# Holding a Surface That Is Part Grease, Part Charge

How does a small protein grip a surface that offers mostly small, greasy side chains, with acids at one edge and a base at another? Greasy patches reward close-fitting, water-shy side chains, while charged groups lose water when covered and want a partner in return. A binder here has to satisfy both demands at once.

The target is the GAF domain-containing protein from Pseudorhodobacter, and the binder is a 63-residue minibinder. Every structure and outcome below is a computed estimate, and only experiments could confirm it.

Target sequence: MNVYDDLCDAAKSAGIKLFTVTLHDPGHAQVRRAYSSDPVAYPVSGTKPLSDDAWSQQVIGRGEAFVANHDSGFKDLFPDHAQIVALGCRSCANLPILRKGEVVGTLNLLAEAGHFTPARLAGYQAMLAAHHDALLAEIAARPLG

Starting binder sequence: SEFSEKEKRMFYVIAQMILGMILAGASEEEIKENFSKESPEKVKEIVKRAIELVKELKEKEEQ

Predicted complex (target, then binder):
């Protein structure tokens, strides 16, 4: 059992439709999906280049969460937005996982439009904070290749 | 009824989420609605017990 499964189960009970974890790999200029609640649509082996865009500057560069409560807020940022919408997801939160001030991954939570109210976001941030050490240990046990 | 080890870990995560929601101003009713009515009965029991635990912890802290 790993921490990703525990967070995913809890997030899905709160209405999350897609839960993924991505890891940052600056040495290879890419990010890698380490966990997916829908491995058919979003397989673990999926990778993409690390882009220098507004999203990556905010989330990876500054360690600031990204939240969009409608697909219009991520349509121009996410090349896979059509697949996201096809899964019934119209809202997104990307919560950075930091180690010593650097982003080493993100929790990615996707749900129906309007899901990420301030209270729900506080709940997801609280679960991340409470499991921070376990997340860092899991990331270290399965480094980017 | 007893929770499995997996259910105990889920209980802990849900309790942390509920604490965060309460500190952000969510009512108990909003929290219950947040965790789907379509969830298995064990998940509903976990949520109920987690709400009770968080309320007890807040009451002790205020004393």
């Amino acid at each position: 059992m790993n921490v990703y499964d525990d967070l995913c189960d809890a997030a899905k009970s709160a209405g999350i439709k897609l839960f993924t974890v991505t890891l940052h790999d600056p040495g290879h200029a890419q990010v890698r999906r380490a966990y997916s609640s829908d491995p058919v649509a979003y397989p673990v082996s999926g990778t993409k280049p690390l882009s220098d865009d507004a999203w990556s500057q905010q989330v990876i560069g500054r360690g600031e969460a990204f939240v969009a409560n409608h697909d219009s807020g991520f349509k121009d940022l996410f090349p896979d937005h059509a697949q996201i919408v096809a899964l019934g997801c119209r809202s997104c939160a990307n919560l950075p996982i930091l180690r010593k001030g650097e982003v080493v991954g993100t929790l990615n939570l996707l749900a129906e439009a309007g899901h990420f109210t301030p209270a729900r976001l506080a709940g997801y941030q609280a679960m991340l904070a409470a499991h921070h050490d376990a997340l860092l240990a899991e990331i270290a046990a399965r480094p980017l290749g | 009824s007893e929770f499995s080890e997996k259910e105990k870990r889920m209980f802990y995560v849900i309790a942390q989420m509920i604490l965060g929601m309460i500190l952000a101003g969510a009512s108990e009713e909003e929290i219950k609605e947040n965790f789907s009515k379509e969830s298995p009965e064990k998940v509903k029991e976990i949520v109920k017990r987690a709400i009770e635990l968080v309320k007890e912890l807040k009451e002790k802290e205020e004393q």

On the target, Leu7, Ala10, Ala14, Ala126, Met127 and Ala130 supply much of the grease. Asp6 and Asp9 are acidic, Arg120 is basic, and His131 adds an aromatic ring. The binder lays its first helix along this surface, while the start of its second helix reaches Arg120, Ser13 and Ala14. This is the first working design.

## The second helix and the loop before it

What happens if an aromatic ring becomes a smaller, branched side chain? The binder's Phe35, on the second helix, rests against the target's Ser13 and Ala14, and the trial makes the mutation p.Phe35Ile. The modelled interface deteriorates, so Phe35 stays. Ile35 keeps only slight contact with Ser13 and Ala14. Met21 gains Ala119 and Asn34 gains a hydrogen bond to Thr117, but these do not make up the difference. Probably the isoleucine is too small to cover what the flat ring covered.

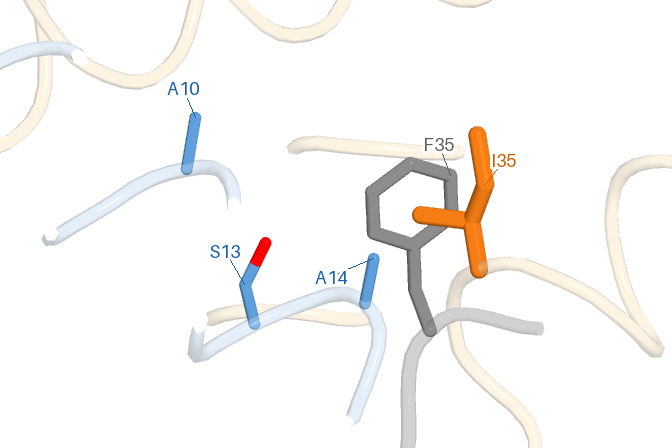
Close-up of p.Phe35Ile, with the old side chain in gray, the new one in orange and the target's Ser13, Ala14 and Ala10 in blue. The close-ups each come from a single predicted structure, whose polar contacts are dashed; only those that persist from model to model count as bonds in the text.

Could a long, charged side chain find more to hold from the loop between the first two helices? Ala26 sits there, only just meeting the target's Ala119, and the next trial is p.Ala26Arg. It is predicted to destabilize the complex severely, and the working design is unchanged. Arg26 does lie against Ala119, but Met17 loses Ala10 and Phe35 loses Ser13. A likely reading is that a bulky charge beside an alanine gains little and disturbs better contacts nearby.

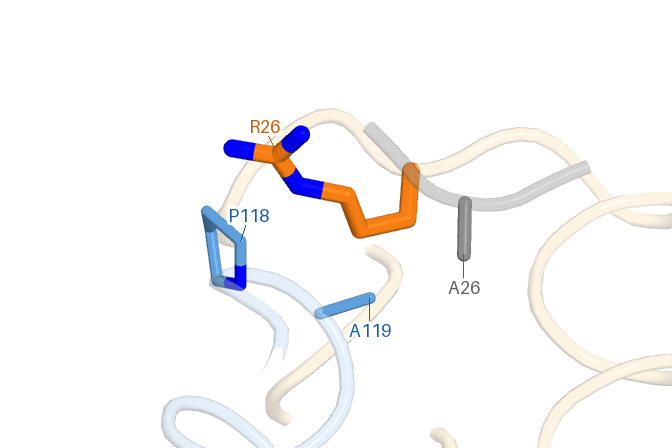
Close-up of p.Ala26Arg beside the target's Pro118 and Ala119.

## The greasy face of the first helix

Can this face take a charge at its center? Val13 touches the target's Asp6, Leu7, Ala10, Met127 and His131, and Ile14 touches Ala10; Glu2 and Lys37 have no steady contact. One trial changes all four: p.Glu2Asn, p.Val13Arg, p.Ile14Val and p.Lys37Asn. The modelled interface deteriorates sharply, and none of the four is kept. The model no longer settles on a trustworthy placement for the binder, so there are no new contacts to interpret. Arginine's charge in a largely greasy pocket is a plausible culprit, but the trial cannot separate it from its companions.

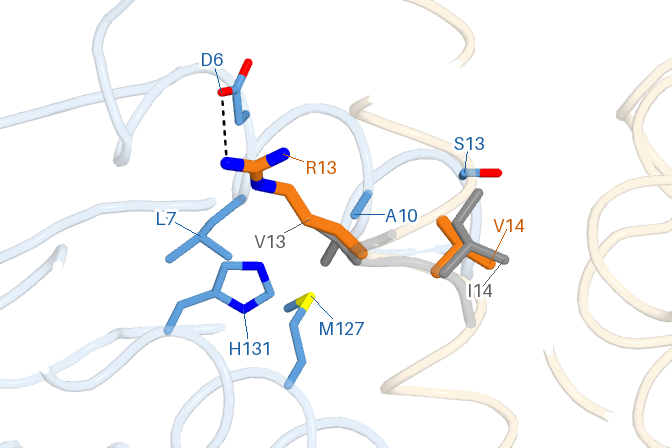
Close-up of p.Val13Arg and p.Ile14Val near the target's Asp6, Leu7, Ala10, Ser13, Met127 and His131.

And what if the center turns small and polar while its surroundings turn greasier? Here Met10 lies on the target's Asp9, Val13 has the five contacts just described, Ala26 grazes Ala119, and Asn34 both covers Arg120 and hydrogen-bonds to it. The mutations are p.Met10Leu, p.Val13Ser, p.Ala26Ile and p.Asn34Trp. Together they are predicted to destabilize the complex, and the working design stands. Leu10 adds Ala10 and Ile26 reaches Ala119, yet Ser13 of the binder keeps only Met127 and a hydrogen bond to His131, and Trp34 covers Arg120 without the hydrogen bond. Lost greasy contact at position 13 may weigh most, though the blame remains shared.

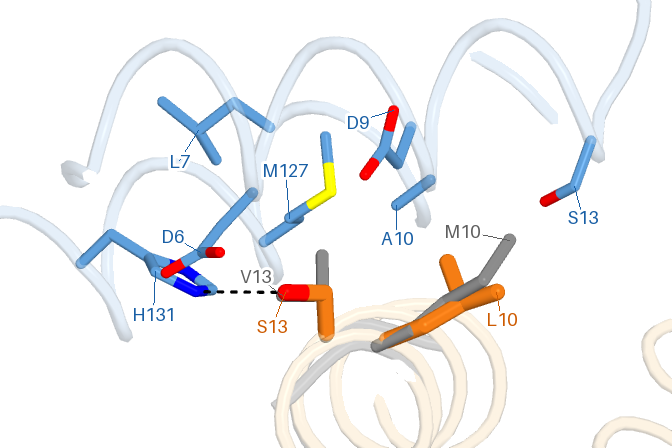
Close-up of p.Val13Ser and p.Met10Leu near the target's Asp6, Leu7, Asp9, Ala10, Ser13, Met127 and His131.

## The middle of the first helix

Does a side chain in the middle of the helix need length? Gln16 lies on the target's Ala130, and the trial shortens it with p.Gln16Ser. The modelled interface improves, so Ser16 is carried forward into a new working design. Curiously, the contacts thin out: Ser16 only grazes Gly123, Ala126, Met127, Ala130 and His131, and Tyr12 lets go of His131. The contact list does not account for the gain; a smaller side chain may simply crowd this tight, alanine-rich patch less.

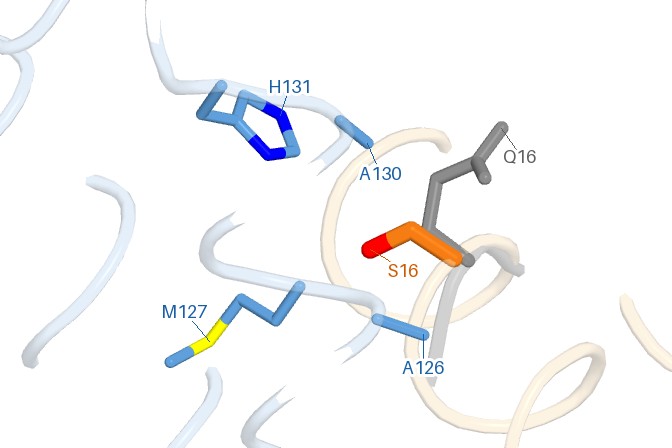
Close-up of p.Gln16Ser near the target's Ala126, Met127, Ala130 and His131.

One position along, does the shape of a greasy side chain matter? Met17 touches the target's Ala10, Gly123, Tyr124 and Met127, and the trial is p.Met17Ile. The modelled interface holds about level, so Met17 stays for now. Ile17 keeps all but Tyr124, while Ala24 gains Ala119. Both side chains are greasy and of similar bulk, which probably makes them near-equivalents here.

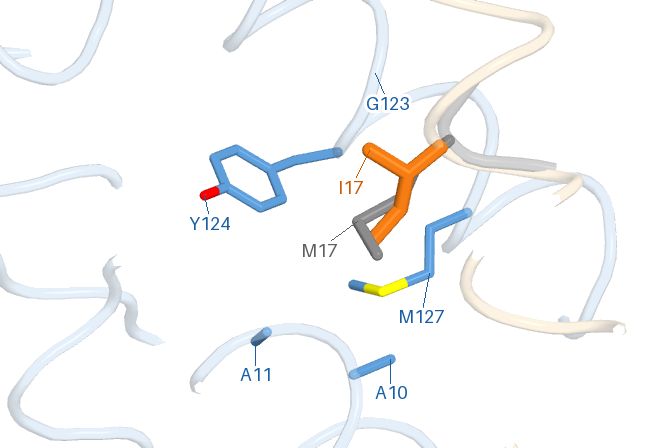
Close-up of p.Met17Ile near the target's Ala10, Ala11, Gly123, Tyr124 and Met127.

What about a residue that faces away from the target? Ile18 has no steady contact there, and the trial is p.Ile18Met. It is predicted to destabilize the complex, and Ile18 is retained. Met18 has no steady target contact either, and Met10 even picks up Ala10. The contacts offer no reason; a change in how the binder's own helices pack is possible.

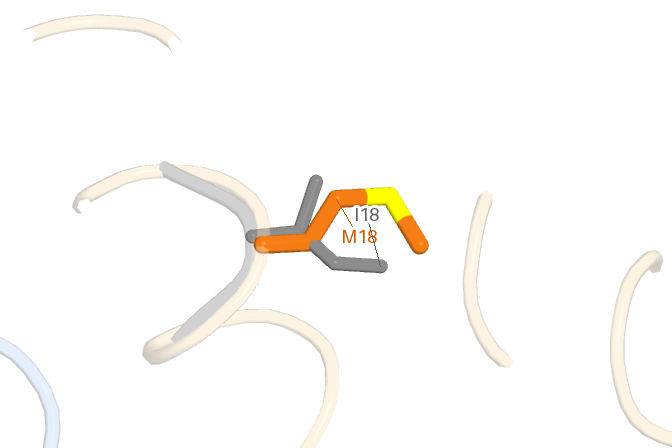
Close-up of p.Ile18Met, where no target residue is close enough to be drawn.

## The charged edges

Is a salt bridge at the rim indispensable? Arg9 lies against the target's Met1 and Asp6 and forms a salt bridge with Asp6. The trial replaces it with grease: p.Arg9Ile. The predicted outcome is essentially unchanged, and Arg9 remains. Ile9 still touches Asp6, and Met10 gains Ala10, while Val13 loses Asp6 and Ile14 loses Ala10. Perhaps the charge pair, at a watery edge, repays little more than the cost of stripping its water.

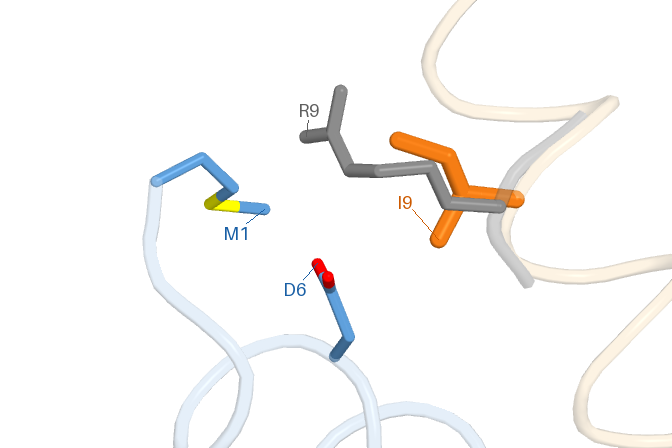
Close-up of p.Arg9Ile near the target's Met1 and Asp6.

At the opposite edge, would an acid suit the target's Arg120 better than a neutral amide? Asn34 covers Arg120 and hydrogen-bonds to it. The trial makes p.Asn34Asp alongside p.Met17Ile, whose methionine has the four contacts already listed, and p.Glu38Val and p.Arg49Gln, whose old residues have no steady target contact. The set is predicted to stabilize the complex, and all four mutations enter the working design. Asp34 now forms a salt bridge with Arg120, Ile17 keeps all four of its predecessor's contacts, and Val38 grazes Ser13. Met10 gains Ala10, Tyr12 regains His131 and Met21 gains Arg120. Opposite charges make Asp34 an attractive explanation, but it is untested alone; p.Met17Ile, tried by itself, made no clear difference.

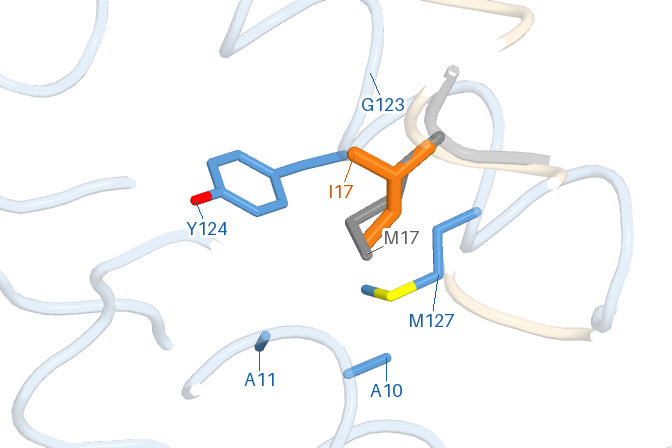
Close-up of p.Met17Ile, from the four-mutation trial, near the target's Ala10, Ala11, Gly123, Tyr124 and Met127.

## Back along the first helix

If serine only grazes its neighbors, could a longer acid reach further? Ser16 lies near the target's Gly123, Ala126, Met127, Ala130 and His131, and the trial is p.Ser16Glu. The modelled interface deteriorates badly, so Ser16 stays. Glu16 does touch Ala130 and His131, and hydrogen-bonds to His131, but Tyr12 and Val13 both lose that histidine. One hydrogen bond probably cannot repay placing a charge among so many greasy groups.

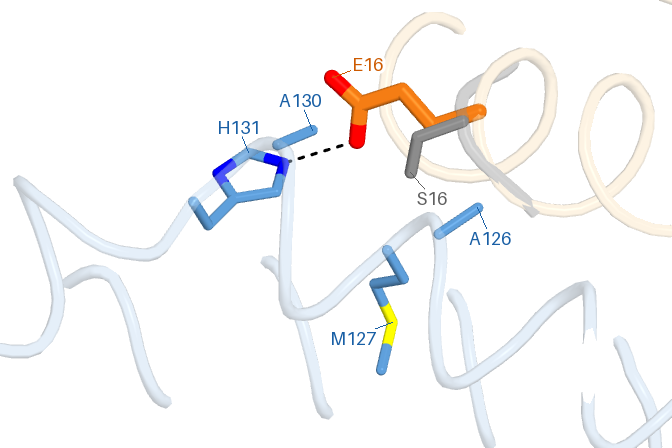
Close-up of p.Ser16Glu near the target's Ala126, Met127, Ala130 and His131.

Would a positive charge help next to an aspartate? Met10 touches the target's Asp9 and Ala10, and the trial is p.Met10Lys. The modelled interface neither gains nor loses appreciably, and Met10 is kept. Lys10 holds the same two residues, without a recorded salt bridge, while Tyr12 loses His131. Lysine's long, greasy stem may stand in for methionine, leaving its charge to add little.

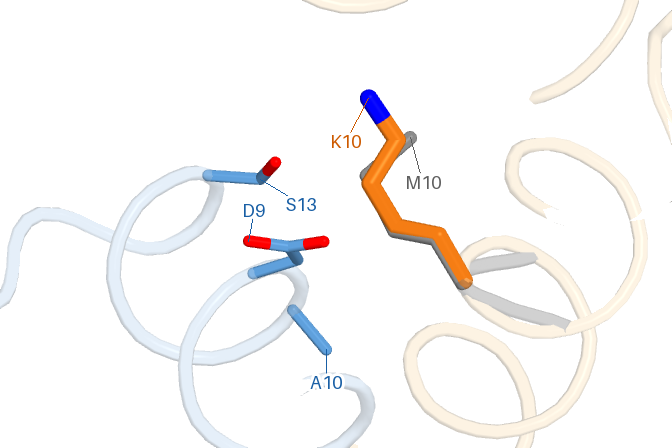
Close-up of p.Met10Lys near the target's Asp9, Ala10 and Ser13.

On the third helix, away from the target, does trimming matter? Val54 makes no steady target contact, and the trial is p.Val54Ala. It is predicted to destabilize the complex, and Val54 stays. Ala54 makes no steady contact either, so the interface gives no direct reason. Weaker packing inside the binder is one possibility.

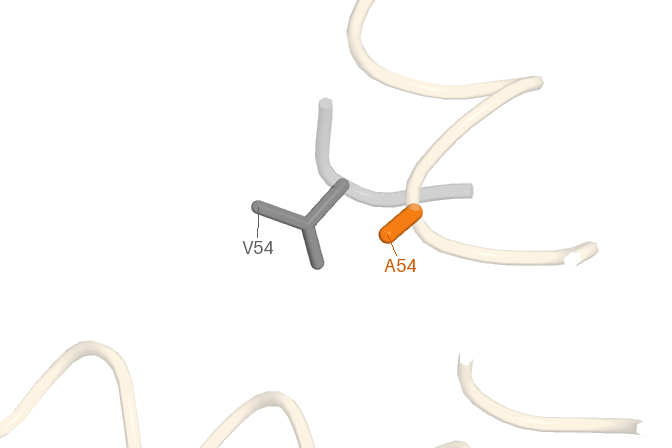
Close-up of p.Val54Ala, with the old binder laid onto the new pose and no target residue close enough to be drawn.

How much of a greasy side chain does position 13 need? Val13 spans the target's Asp6, Leu7, Ala10, Met127 and His131, and the trial trims it alone: p.Val13Ala. The modelled interface deteriorates, and Val13 remains. Ala13 only brushes the same five residues. Ile14 gains Ser13 and Ser16 gains Met127, but Met10 loses Ala10. Alanine is greasy too, so the likely shortfall is size.

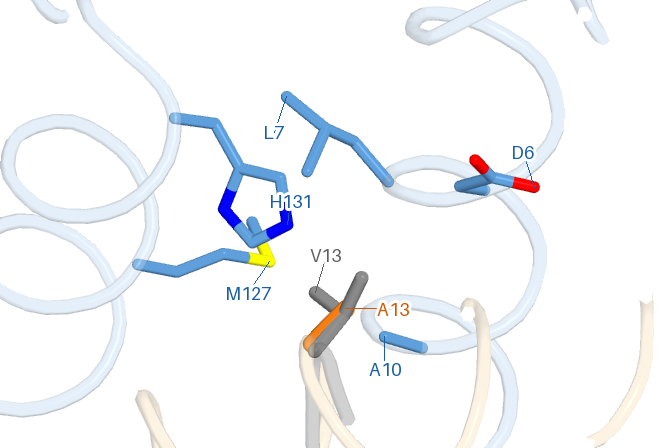
Close-up of p.Val13Ala near the target's Asp6, Leu7, Ala10, Met127 and His131.

## Charges, outer helices and bulk

Can the rim give up several charged contacts together? Lys6 pairs with the target's Asp9, Arg9 touches and pairs with Asp6, Asp34 pairs with Arg120, and Val38 grazes Ser13. The trial makes p.Lys6Ile, p.Arg9Ala, p.Asp34Glu and p.Val38Ala. It is predicted to destabilize the complex severely, and nothing is carried forward. No reliable placement emerges, so the new contacts cannot be read. Removing two positive charges that face two acids may be costly, but the mutations were never separated.

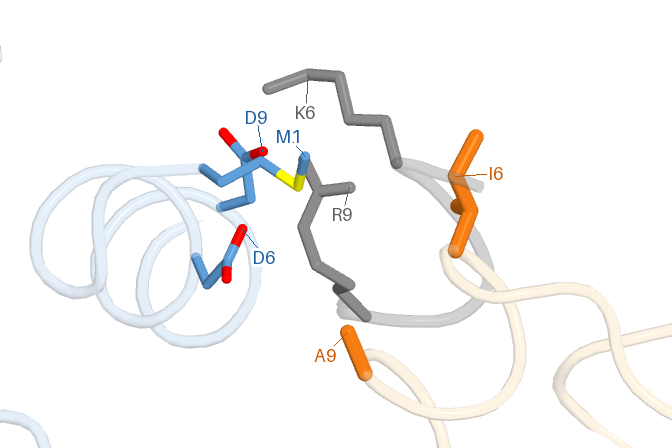
Close-up of p.Arg9Ala and p.Lys6Ile near the target's Met1, Asp6 and Asp9, with the variant laid onto the earlier design's pose.

Does a slightly shorter side chain matter on the second helix, off the interface? Ile31 has no steady target contact, and the trial is p.Ile31Val. The prediction barely moves, so Ile31 stays. Val31 has no steady contact either, and the two side chains are closely alike.

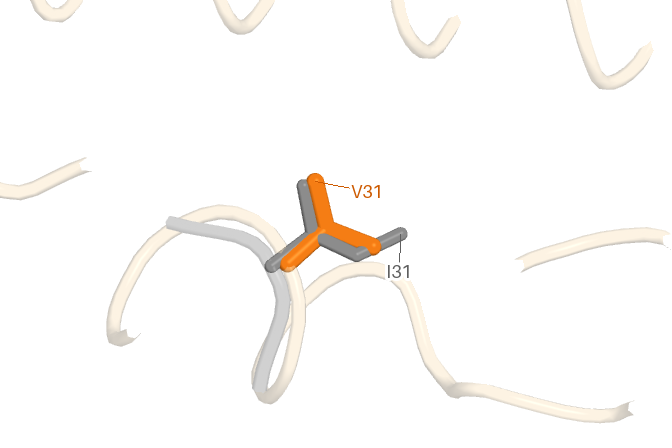
Close-up of p.Ile31Val, with no target residue close enough to be drawn.

And a reversed charge far along the third helix? Glu59 makes no steady target contact, and the trial is p.Glu59Lys. Again there is no meaningful change, and Glu59 is kept. Lys59 does not meet the target steadily, which fits a position remote from the interface.

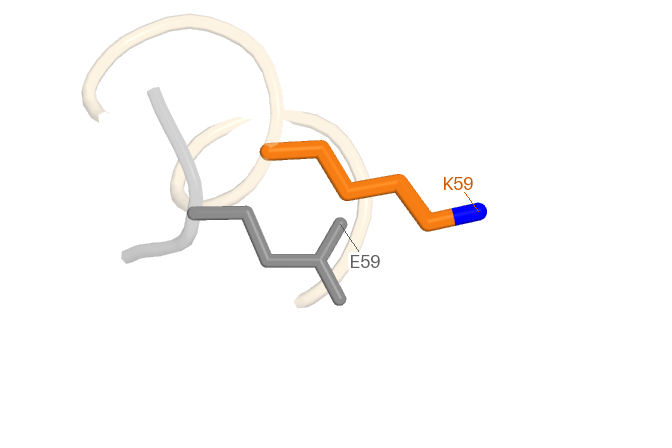
Close-up of p.Glu59Lys, with no target residue close enough to be drawn.

Can the first helix carry more aromatic bulk? Met10 touches the target's Asp9 and Ala10, Tyr12 touches His131, Ile14 touches Ala10, and Ile17 touches Ala10, Gly123, Tyr124 and Met127. The trial combines p.Met10Tyr, p.Tyr12Lys, p.Ile14Val and p.Ile17Tyr. The modelled interface deteriorates sharply, and the working design is unchanged. Tyr10 adds Ser13 and a hydrogen bond to it, and Tyr17 gains Ala14 and Arg120 but loses Ala10 and Met127. Lys12 hardly meets His131, while Val14 keeps Ala10. Two bulky rings may fit this close surface poorly, though no single mutation can be blamed.

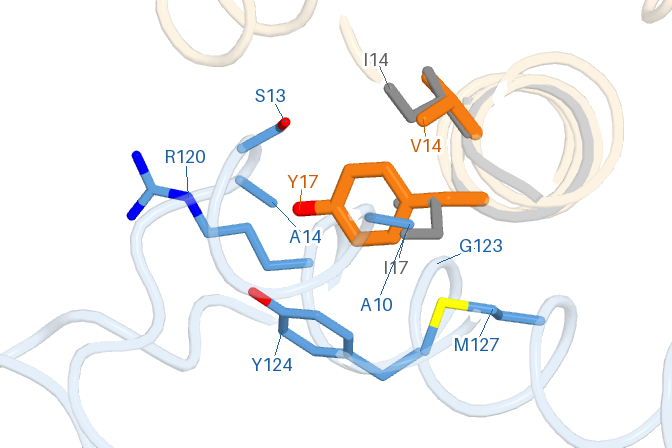
Close-up of p.Ile17Tyr and p.Ile14Val near the target's Ala10, Ser13, Ala14, Arg120, Gly123, Tyr124 and Met127.

## The whole interface

The best design overall is the one reached with Asp34. It differs from the start by p.Gln16Ser, p.Met17Ile, p.Asn34Asp, p.Glu38Val and p.Arg49Gln, and it is predicted, not known, to bind better.

Final binder sequence: SEFSEKEKRMFYVIASIILGMILAGASEEEIKEDFSKVSPEKVKEIVKQAIELVKELKEKEEQ

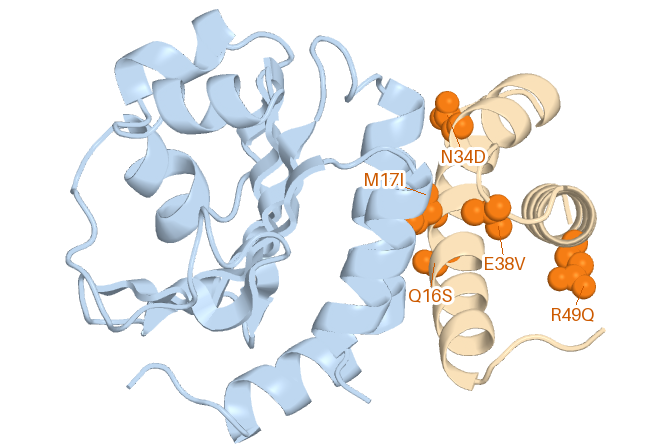
The whole final complex, with the target in pale blue, the binder in pale orange and the side chains that differ from the start as orange spheres.

So what does this target want from a binder? The predictions favor a greasy first helix set against Leu7, Ala10 and Met127. Position 13 carries much of it and wants valine's size: alanine alone does worse, and serine and arginine appear only in sets that do worse. Position 17 accepts methionine or isoleucine, while tyrosine is doubtful. Position 16 favors small serine over glutamine, and strongly over glutamate. Position 10 tolerates methionine or lysine.

On the second helix, Phe35 is favored over isoleucine against Ser13 and Ala14. Asp34 suits the basic Arg120, though its own share of the gain is unproven. Facing Asp6 and Asp9, positive charges at positions 9 and 6 make sensible partners, yet isoleucine at position 9 does about as well, and position 6 was never tested alone.

What do the predictions advise against? Chiefly, arginine at position 26, a charge at position 16, and trimming Val13. They also caution against judging by contacts alone: serine at position 16 touches less and fares better, while mutations at positions 18 and 54, away from the target, still do harm.